A nanobody against an archaeal MoaD/ThiS family protein

An aspartate on the side of a helix, with acidic and basic neighbours and an exposed strand nearby, marks this site on a MoaD/ThiS family protein from a Candidatus Bathyarchaeota archaeon. The structures here are computed, and so is every judgement of whether a change strengthens, weakens or maintains binding.

Target sequence: MEVYVKFFSSLARQAGRQRIMEFKEGITLADAVEDIFRTLKRGKLRLIDERSTLSYVKVFHNGKIADGKSVLRDGDETAFYPPISGG

Starting nanobody: QVQLQESGGGLVQAGGSLRLSCAASGRTDDIYTMGWFRQAPGKEREFVTAISLSGFNINYADSVKGRFTISRDNAKNTAYLQMNSLKPEDTAVYYCAGSNKWGALRRERFDYWGQGTQVTVSS

Computed backbone of the complex, before any changes:
Amino acid sequence: MEVYVKFFSSLARQAGRQRIMEFKEGITLADAVEDIFRTLKRGKLRLIDERSTLSYVKVFHNGKIADGKSVLRDGDETAFYPPISGG
Amino acid sequence: QVQLQESGGGLVQAGGSLRLSCAASGRTDDIYTMGWFRQAPGKEREFVTAISLSGFNINYADSVKGRFTISRDNAKNTAYLQMNSLKPEDTAVYYCAGSNKWGALRRERFDYWGQGTQVTVSS
């Protein structure tokens, strides 16, 4: 099944604005997000090497605050926002 | 350009073990998912296993679960397939595959292919 993975702001500059990922049926949002976070930290995307930076990333599932226990379905959207500095 | 080179194939008795290696070279930055497919004579190429770049997302075909283990060494751009408790029905040409997708399972999602290595399991 396919899931749309969207990145915003600095994450988009590193990973692109959108990717389509193929997961096996029955994967939870938590497991998919963990795979995505680990991919963002690995050497291919060298600008995100710190776990603490990823702790503040906001994740949305189909437009709502992510629930890690949710099971992903074909065509679902996940959106990743980096922390915002005040200004 | 990405090149995938398999090694480690051969002849083994049923119940035995083999370890396949797949070394990637060239523009390896384009490889996120690595996997193995196999093709027996007269059959279609079938999925065996795949591993994500992080190693967190690993998938196995039901026919090999518990017997085969995929791993990767990203510093060497190499994937490994440990095949234990081999059966005659595991006899096939094994192909290493790579994808620029962060997650890939279907054959159509893999962009790069090795030339294959023969595995023969005698009874």

Numbering is sequential along each chain, with no antibody scheme. In the starting model, the nanobody's CDR2 lies against the target helix carrying Asp35. CDR3 follows the target strand at Glu22, and its Trp102 packs among the target's Phe7, Ala15, Arg19, Met21, Thr39, Leu40 and Leu45. Every swap is made in the nanobody, on the best design so far, called the parent.

Asn57 to Ser in CDR2 is predicted to destabilize the complex severely. The asparagine packs on the target's Asp35, and with serine the model finds no reliable pose. The shorter side chain may fail to fill that space.

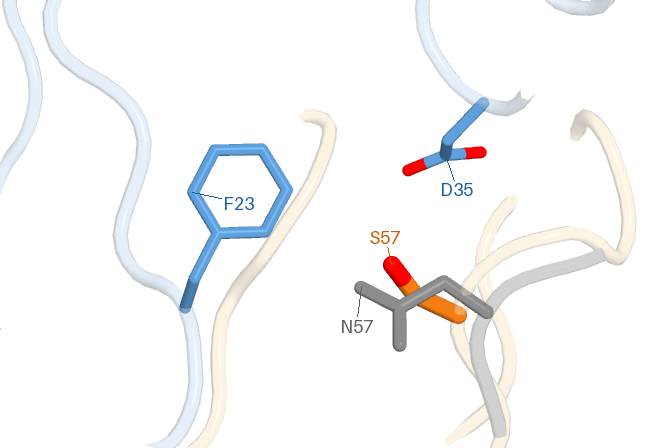
Asn57 to Ser, overlaid on the parent's pose near the target's Phe23 and Asp35, with the old side chain gray, the new one orange and target residues blue. The close-ups each come from a single predicted structure, whose polar contacts are dashed; some don't hold up in repeat predictions, and the text doesn't count them.

Thr28 to Gln with Tyr32 to Gln, both in CDR1, is expected to hurt badly. Thr28 only grazes the target's Lys44, while Tyr32 rests on Thr39 and Lys44. No dependable pose remains. Losing the ring is the likelier cause, though the swaps are not separated.

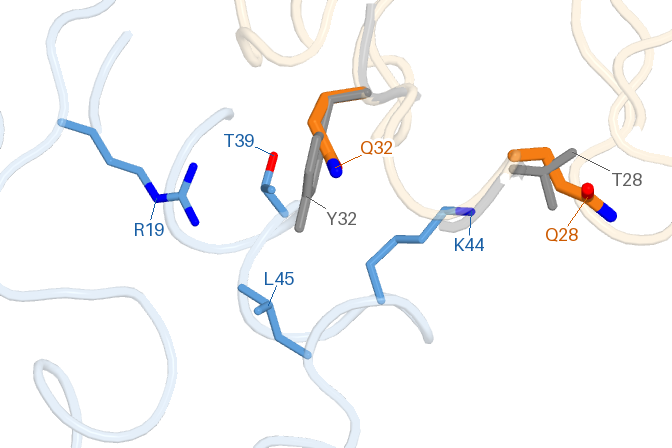
Thr28 to Gln and Tyr32 to Gln, overlaid on the parent's pose near the target's Thr39 and Lys44.

Asn59 to Glu in CDR2 leaves predicted binding about the same. Glutamate packs on the target's Lys24, which asparagine hardly reaches, but forms no salt bridge. The nanobody's Asn57 trades packing on the target's Asp35 for contacts with Phe23 and the Glu22 backbone. The parent stays.

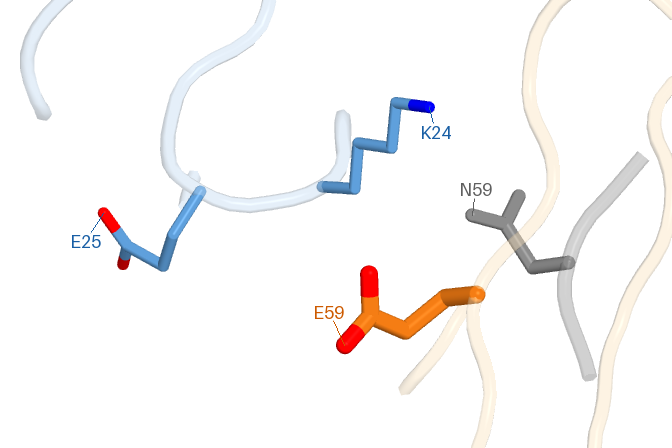
Asn59 to Glu beside the target's Lys24 and Glu25.

With Asp29 to Glu in CDR1 and Arg109 to Thr in CDR3, the design is far less likely to bind, by the model. In the parent, Asp29 forms a salt bridge with the target's Lys44 and Arg109 packs on Glu22. Lengthening the acid or removing the positive charge could explain why no clear pose emerges.

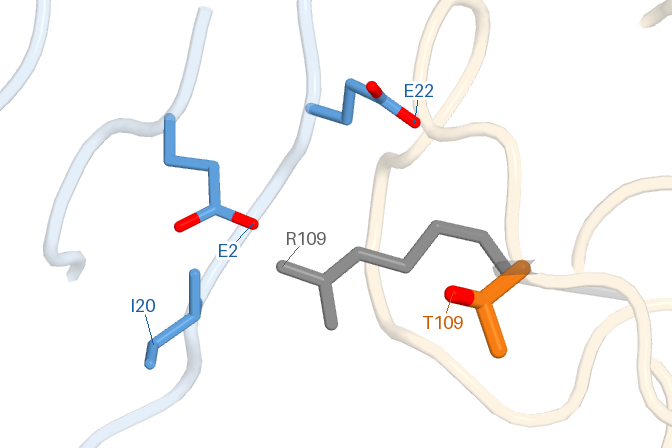
Arg109 to Thr, overlaid on the parent's pose near the target's Glu2, Ile20 and Glu22.

Gly103 to Ser in CDR3 is predicted to be strongly destabilizing. The glycine's backbone hydrogen-bonds to that of the target's Glu22, and the serine design has no trustworthy pose. So close an approach may leave no room for a side chain, or need a conformation that favors glycine.

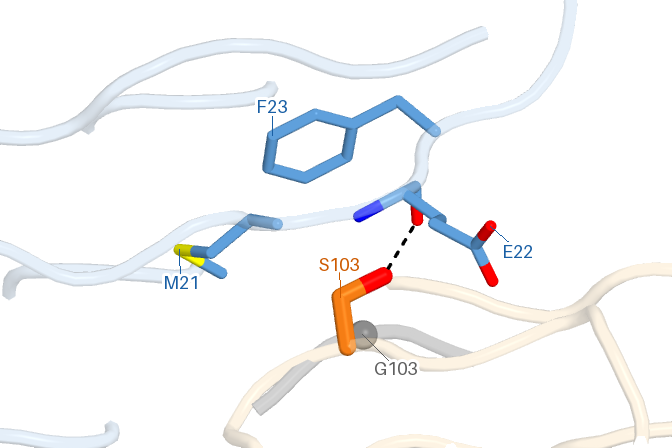
Gly103 to Ser beside the target's Met21, Glu22 and Phe23.

Ser54 to Tyr with Phe56 to Val in CDR2 is expected to hurt greatly. Ser54 hydrogen-bonds to the target's Asp35 and packs on Arg38, while Phe56 covers Asp31, Glu34, Asp35 and Arg38. The model cannot place this design with confidence. Tyrosine may crowd the helix, or valine may cover too little of it.

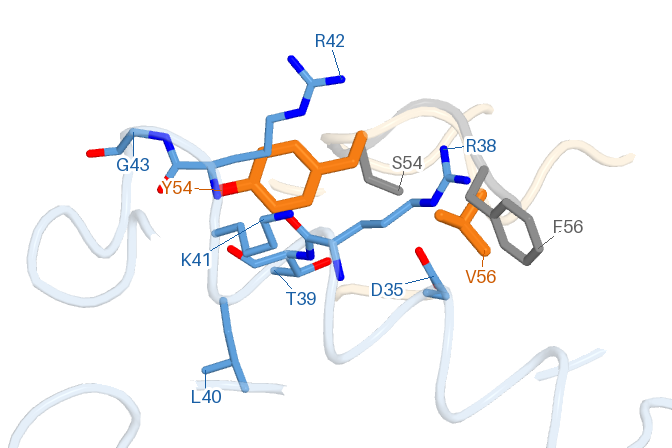
Ser54 to Tyr and Phe56 to Val, overlaid on the parent's pose near the target's Asp35, Arg38 and Thr39.

Pairing Asp29 to Ser with Arg109 to Glu makes binding much less likely, by the model. Serine cannot keep the salt bridge to the target's Lys44, and glutamate would bring negative charge near the target's Glu22. Either could account for the uncertain pose.

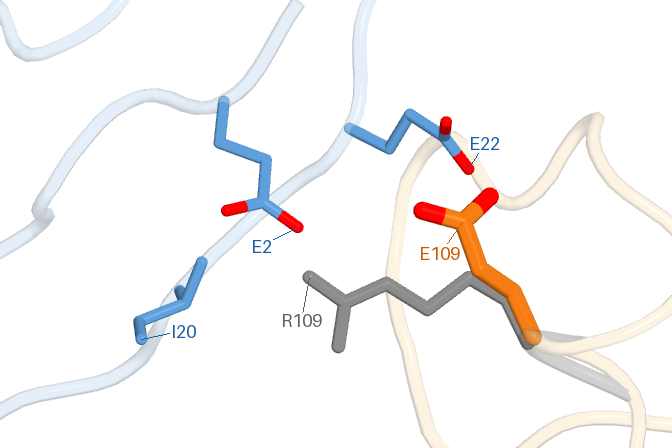
Arg109 to Glu, overlaid on the parent's pose near the target's Glu2 and Glu22.

Leu105 to Phe in CDR3 is predicted to stabilize the complex. Like leucine, phenylalanine packs on the target's Glu22, Phe23 and Lys24 and keeps a backbone hydrogen bond to Glu22, so the gain may come from a broader face on the same patch. The nanobody's Asn57 gains contacts with the target's Phe23 and Glu22 backbone, and Asn59 settles on Lys24, while Phe56 leaves Asp31. This design becomes the parent.

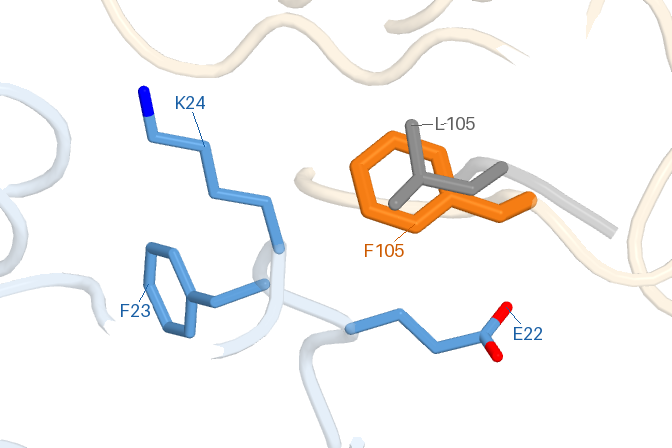
Leu105 to Phe beside the target's Glu22, Phe23 and Lys24.

For Ser52 to Asp in CDR2, the prediction is a sharp loss of stability. Serine hydrogen-bonds to the target's Asp35. Aspartate would replace that donor with a like charge, and repulsion plausibly explains why the model settles on no pose.

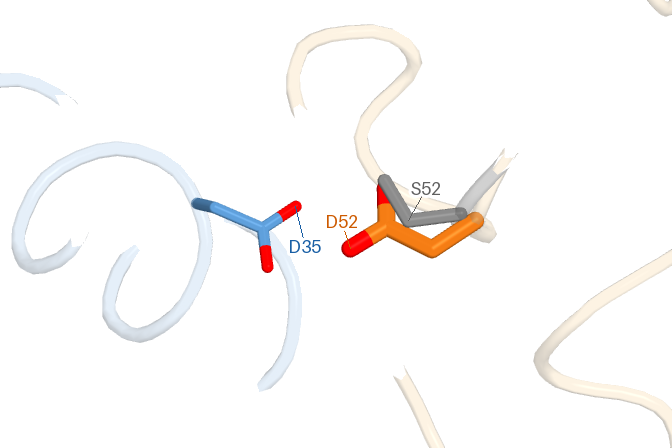
Ser52 to Asp, overlaid on the parent's pose near the target's Asp35.

Asn57 to Phe with Ile58 to Asp in CDR2 is expected to do serious harm. Asn57 hydrogen-bonds to the target's Glu22 backbone and packs on Phe23 and Asp35, while Ile58 just brushes Lys24. The new design docks differently, with Phe57 on the target's Tyr4, Val5, Lys6 and Glu77 and Asp58 skimming Lys6. A bulky ring unable to make that hydrogen bond may not suit the original site.

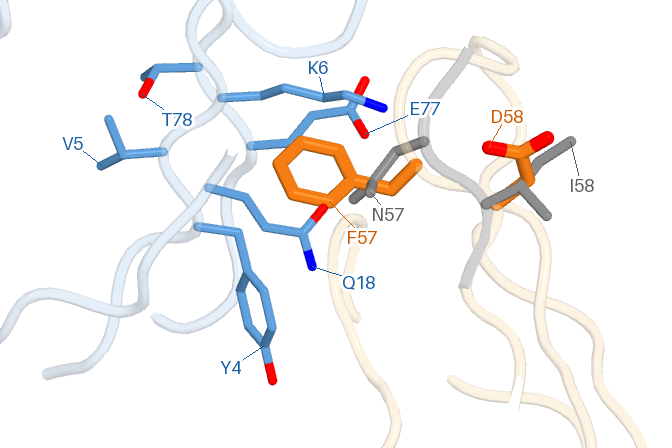
Asn57 to Phe and Ile58 to Asp near the target's Tyr4, Val5, Lys6 and Glu77, with the parent overlaid on the new pose.

Arg106 to Trp with Arg109 to Gln in CDR3 is predicted to destabilize the complex heavily. Arg106 forms salt bridges with the target's Glu2 and Glu22. In this parent, Arg109 also pairs with Glu22 and hydrogen-bonds to the Ile20 backbone. No convincing pose survives, probably because the acidic patch loses its positive partners.

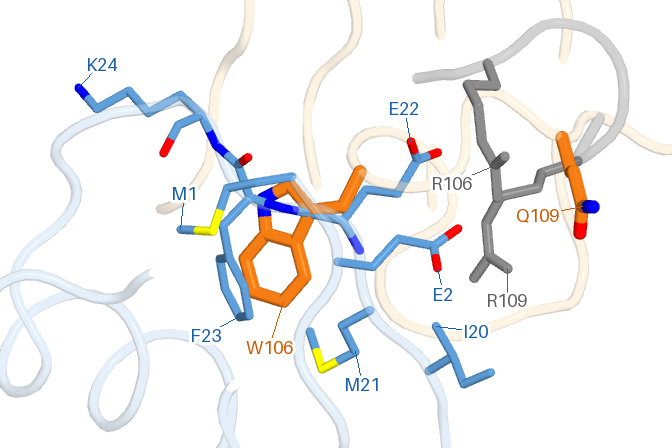
Arg106 to Trp and Arg109 to Gln, overlaid on the parent's pose near the target's Glu2, Ile20 and Glu22.

By the model, Thr28 to Gln with Arg109 to Phe leaves the nanobody far less likely to bind. Thr28 has no lasting target contact, so suspicion falls on Phe109, which cannot reproduce arginine's bonds to the target's Glu22 and Ile20. The pose is unresolved, and neither swap is isolated.

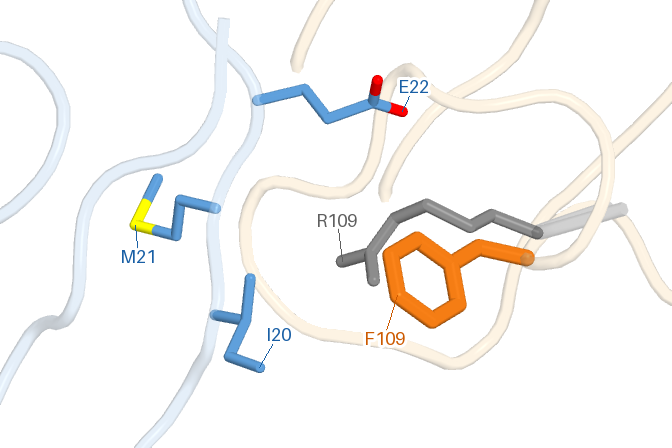
Arg109 to Phe, overlaid on the parent's pose near the target's Ile20, Met21 and Glu22.

Thr28 to Ile with Arg106 to Leu is expected to hurt severely. Again no firm pose appears. Leucine cannot form salt bridges with the target's Glu2 and Glu22, which suggests that keeping Arg109 is not enough, although Ile28 may contribute.

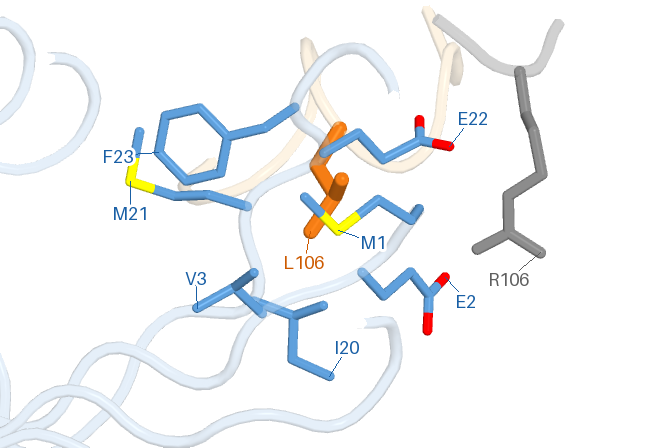
Arg106 to Leu, overlaid on the parent's pose near the target's Glu2 and Glu22.

Ser54 to Gly with Phe56 to Ile is expected to help. Glycine gives up serine's hydrogen bond to the target's Asp35 and only skims the helix. Isoleucine keeps phenylalanine's packing on Asp35 and Arg38 and adds Asp31 and Glu34. The backbone of the nanobody's Gly55, Ile56 and Asn57 now hydrogen-bonds to Asp35, and Asn57 also reaches the target's Lys24 backbone. Arg109 leaves the target's Ile20 and Glu22 and pairs with Glu2. The smaller residues may let CDR2 cup the aspartate, but neither earns the credit alone. Both carry forward in the new parent.

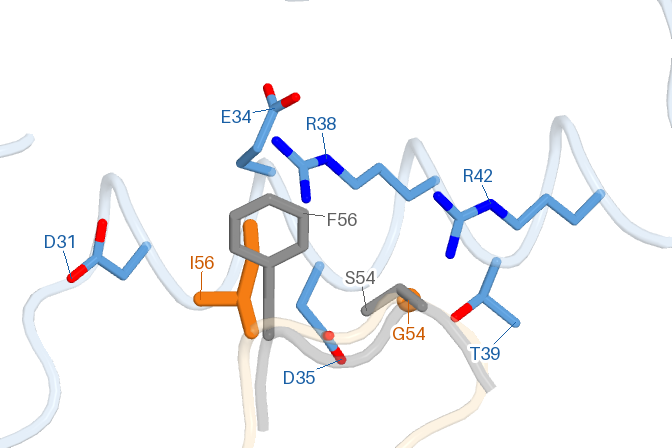
Ser54 to Gly and Phe56 to Ile beside the target's Asp31, Glu34, Asp35 and Arg38.

Asn57 to Val with Arg109 to Tyr is predicted to be highly destabilizing. Valine lacks an amide to bond with the target's backbone at Glu22 and Lys24, and tyrosine lacks the charge to pair with Glu2. Either loss could explain the absence of a credible pose.

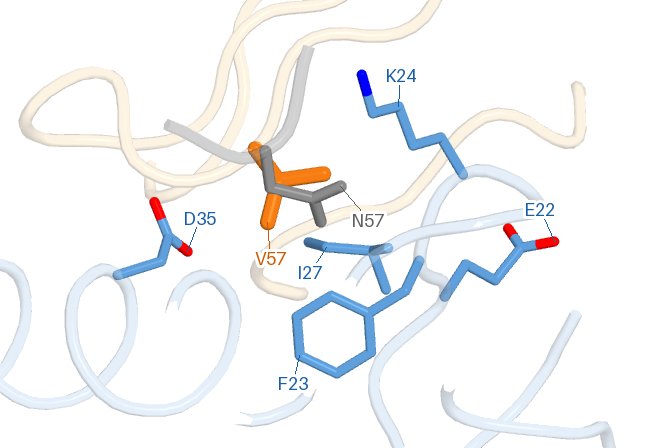
Asn57 to Val, overlaid on the parent's pose near the target's Glu22, Phe23, Lys24 and Asp35.

Ser52 to Asn with Asn59 to Asp is expected to make little difference. Asn52 keeps the hydrogen bond to the target's Asp35 and adds one to Thr39, fitting the idea that this position needs a neutral donor. Asp59 still packs on the target's Lys24, but the nanobody's Asn57 and Phe105 lose contacts with that lysine. The parent is kept.

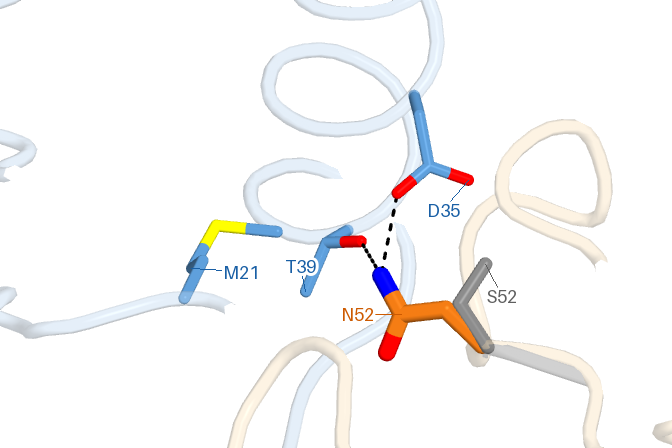
Ser52 to Asn beside the target's Met21, Asp35 and Thr39.

Asn59 to Leu with Arg109 to Gly is much less likely to bind, by the model. Leucine hardly meets the target's Lys24, where asparagine packs, and glycine loses the salt bridge to Glu2 with nothing in its place. Both losses may matter.

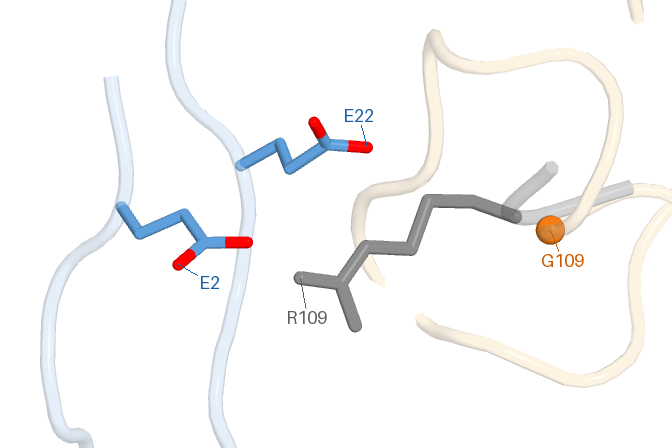
Arg109 to Gly near the target's Glu2 and Glu22.

With Leu53 to Asp in CDR2, predicted stability is essentially unchanged. Aspartate keeps leucine's packing on the target's Arg42 and adds salt bridges with Arg42 and Lys44 and a hydrogen bond to Thr39. The contacts alone do not explain the lack of gain, though the cost of stripping water from charges may offset it. Leu53 stays.

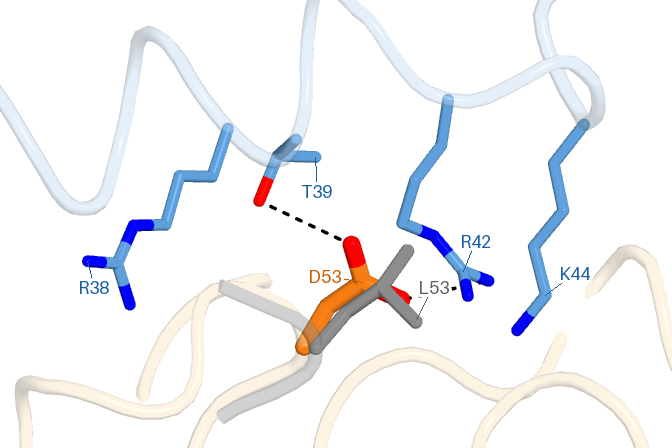
Leu53 to Asp beside the target's Thr39, Arg42 and Lys44.

Ile56 to Pro with Asn59 to Leu is predicted to destabilize the complex greatly. Proline packs on the target's Asp31, Glu34 and Asp35 but loses Arg38, and has no backbone NH to offer Asp35. The nanobody's Gly55 and Asn57 also lose their backbone bonds to that aspartate, though Gly54 gains one. Leu59 again only brushes the target's Lys24 and may share the blame.

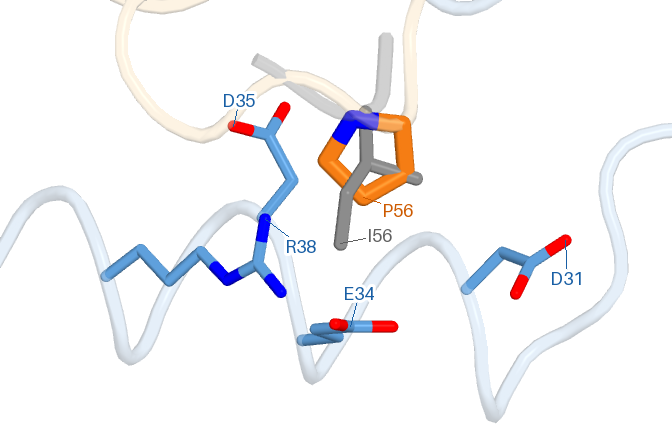
Ile56 to Pro beside the target's Asp31, Glu34, Asp35 and Arg38.

The best design overall carries Ser54 to Gly, Phe56 to Ile and Leu105 to Phe. By the model it is far more likely to bind than the starting nanobody, and its interface is predicted with confidence.

Final nanobody: QVQLQESGGGLVQAGGSLRLSCAASGRTDDIYTMGWFRQAPGKEREFVTAISLGGININYADSVKGRFTISRDNAKNTAYLQMNSLKPEDTAVYYCAGSNKWGAFRRERFDYWGQGTQVTVSS

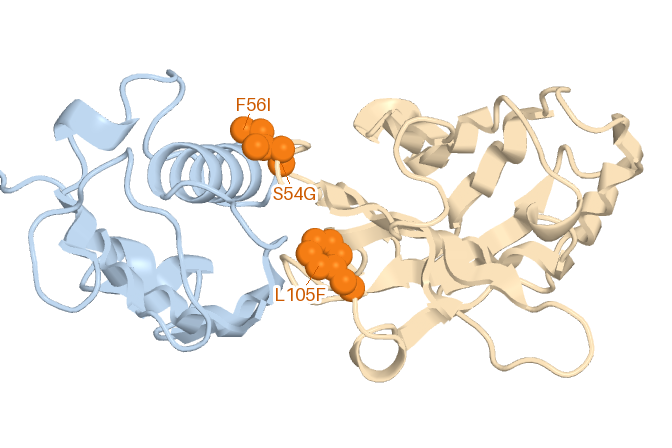
The final complex, with the target pale blue, the nanobody pale orange and side chains that differ from the start as orange spheres.

The predictions favor a binder that surrounds the target's Asp35 with hydrogen-bond donors while holding the strand at Glu22. In CDR2, that means a neutral donor at 52, such as serine or asparagine, and Gly54 together with Ile56, so that the loop's backbone faces the aspartate. Asn57 links helix and strand, and every design replacing it fares far worse. In CDR3, the predictions favor Gly103 against the target's backbone, an aromatic ring at 105, and arginines at 106 and 109 facing the target's Glu2 and Glu22, although the arginines are only ever changed alongside other swaps. Trp102 packs broadly between helix and strand but is untested, and Tyr32 on the target's Thr39 appears worth keeping.

Acids at the nanobody's 53 and 59 are tolerated without predicted gain. The predictions argue against an acid at 52, a side chain at 103 and the loss of Asn57 or either arginine. With less certainty, since they come only in paired swaps, they also disfavor tyrosine at 54, valine or proline at 56 and leucine at 59.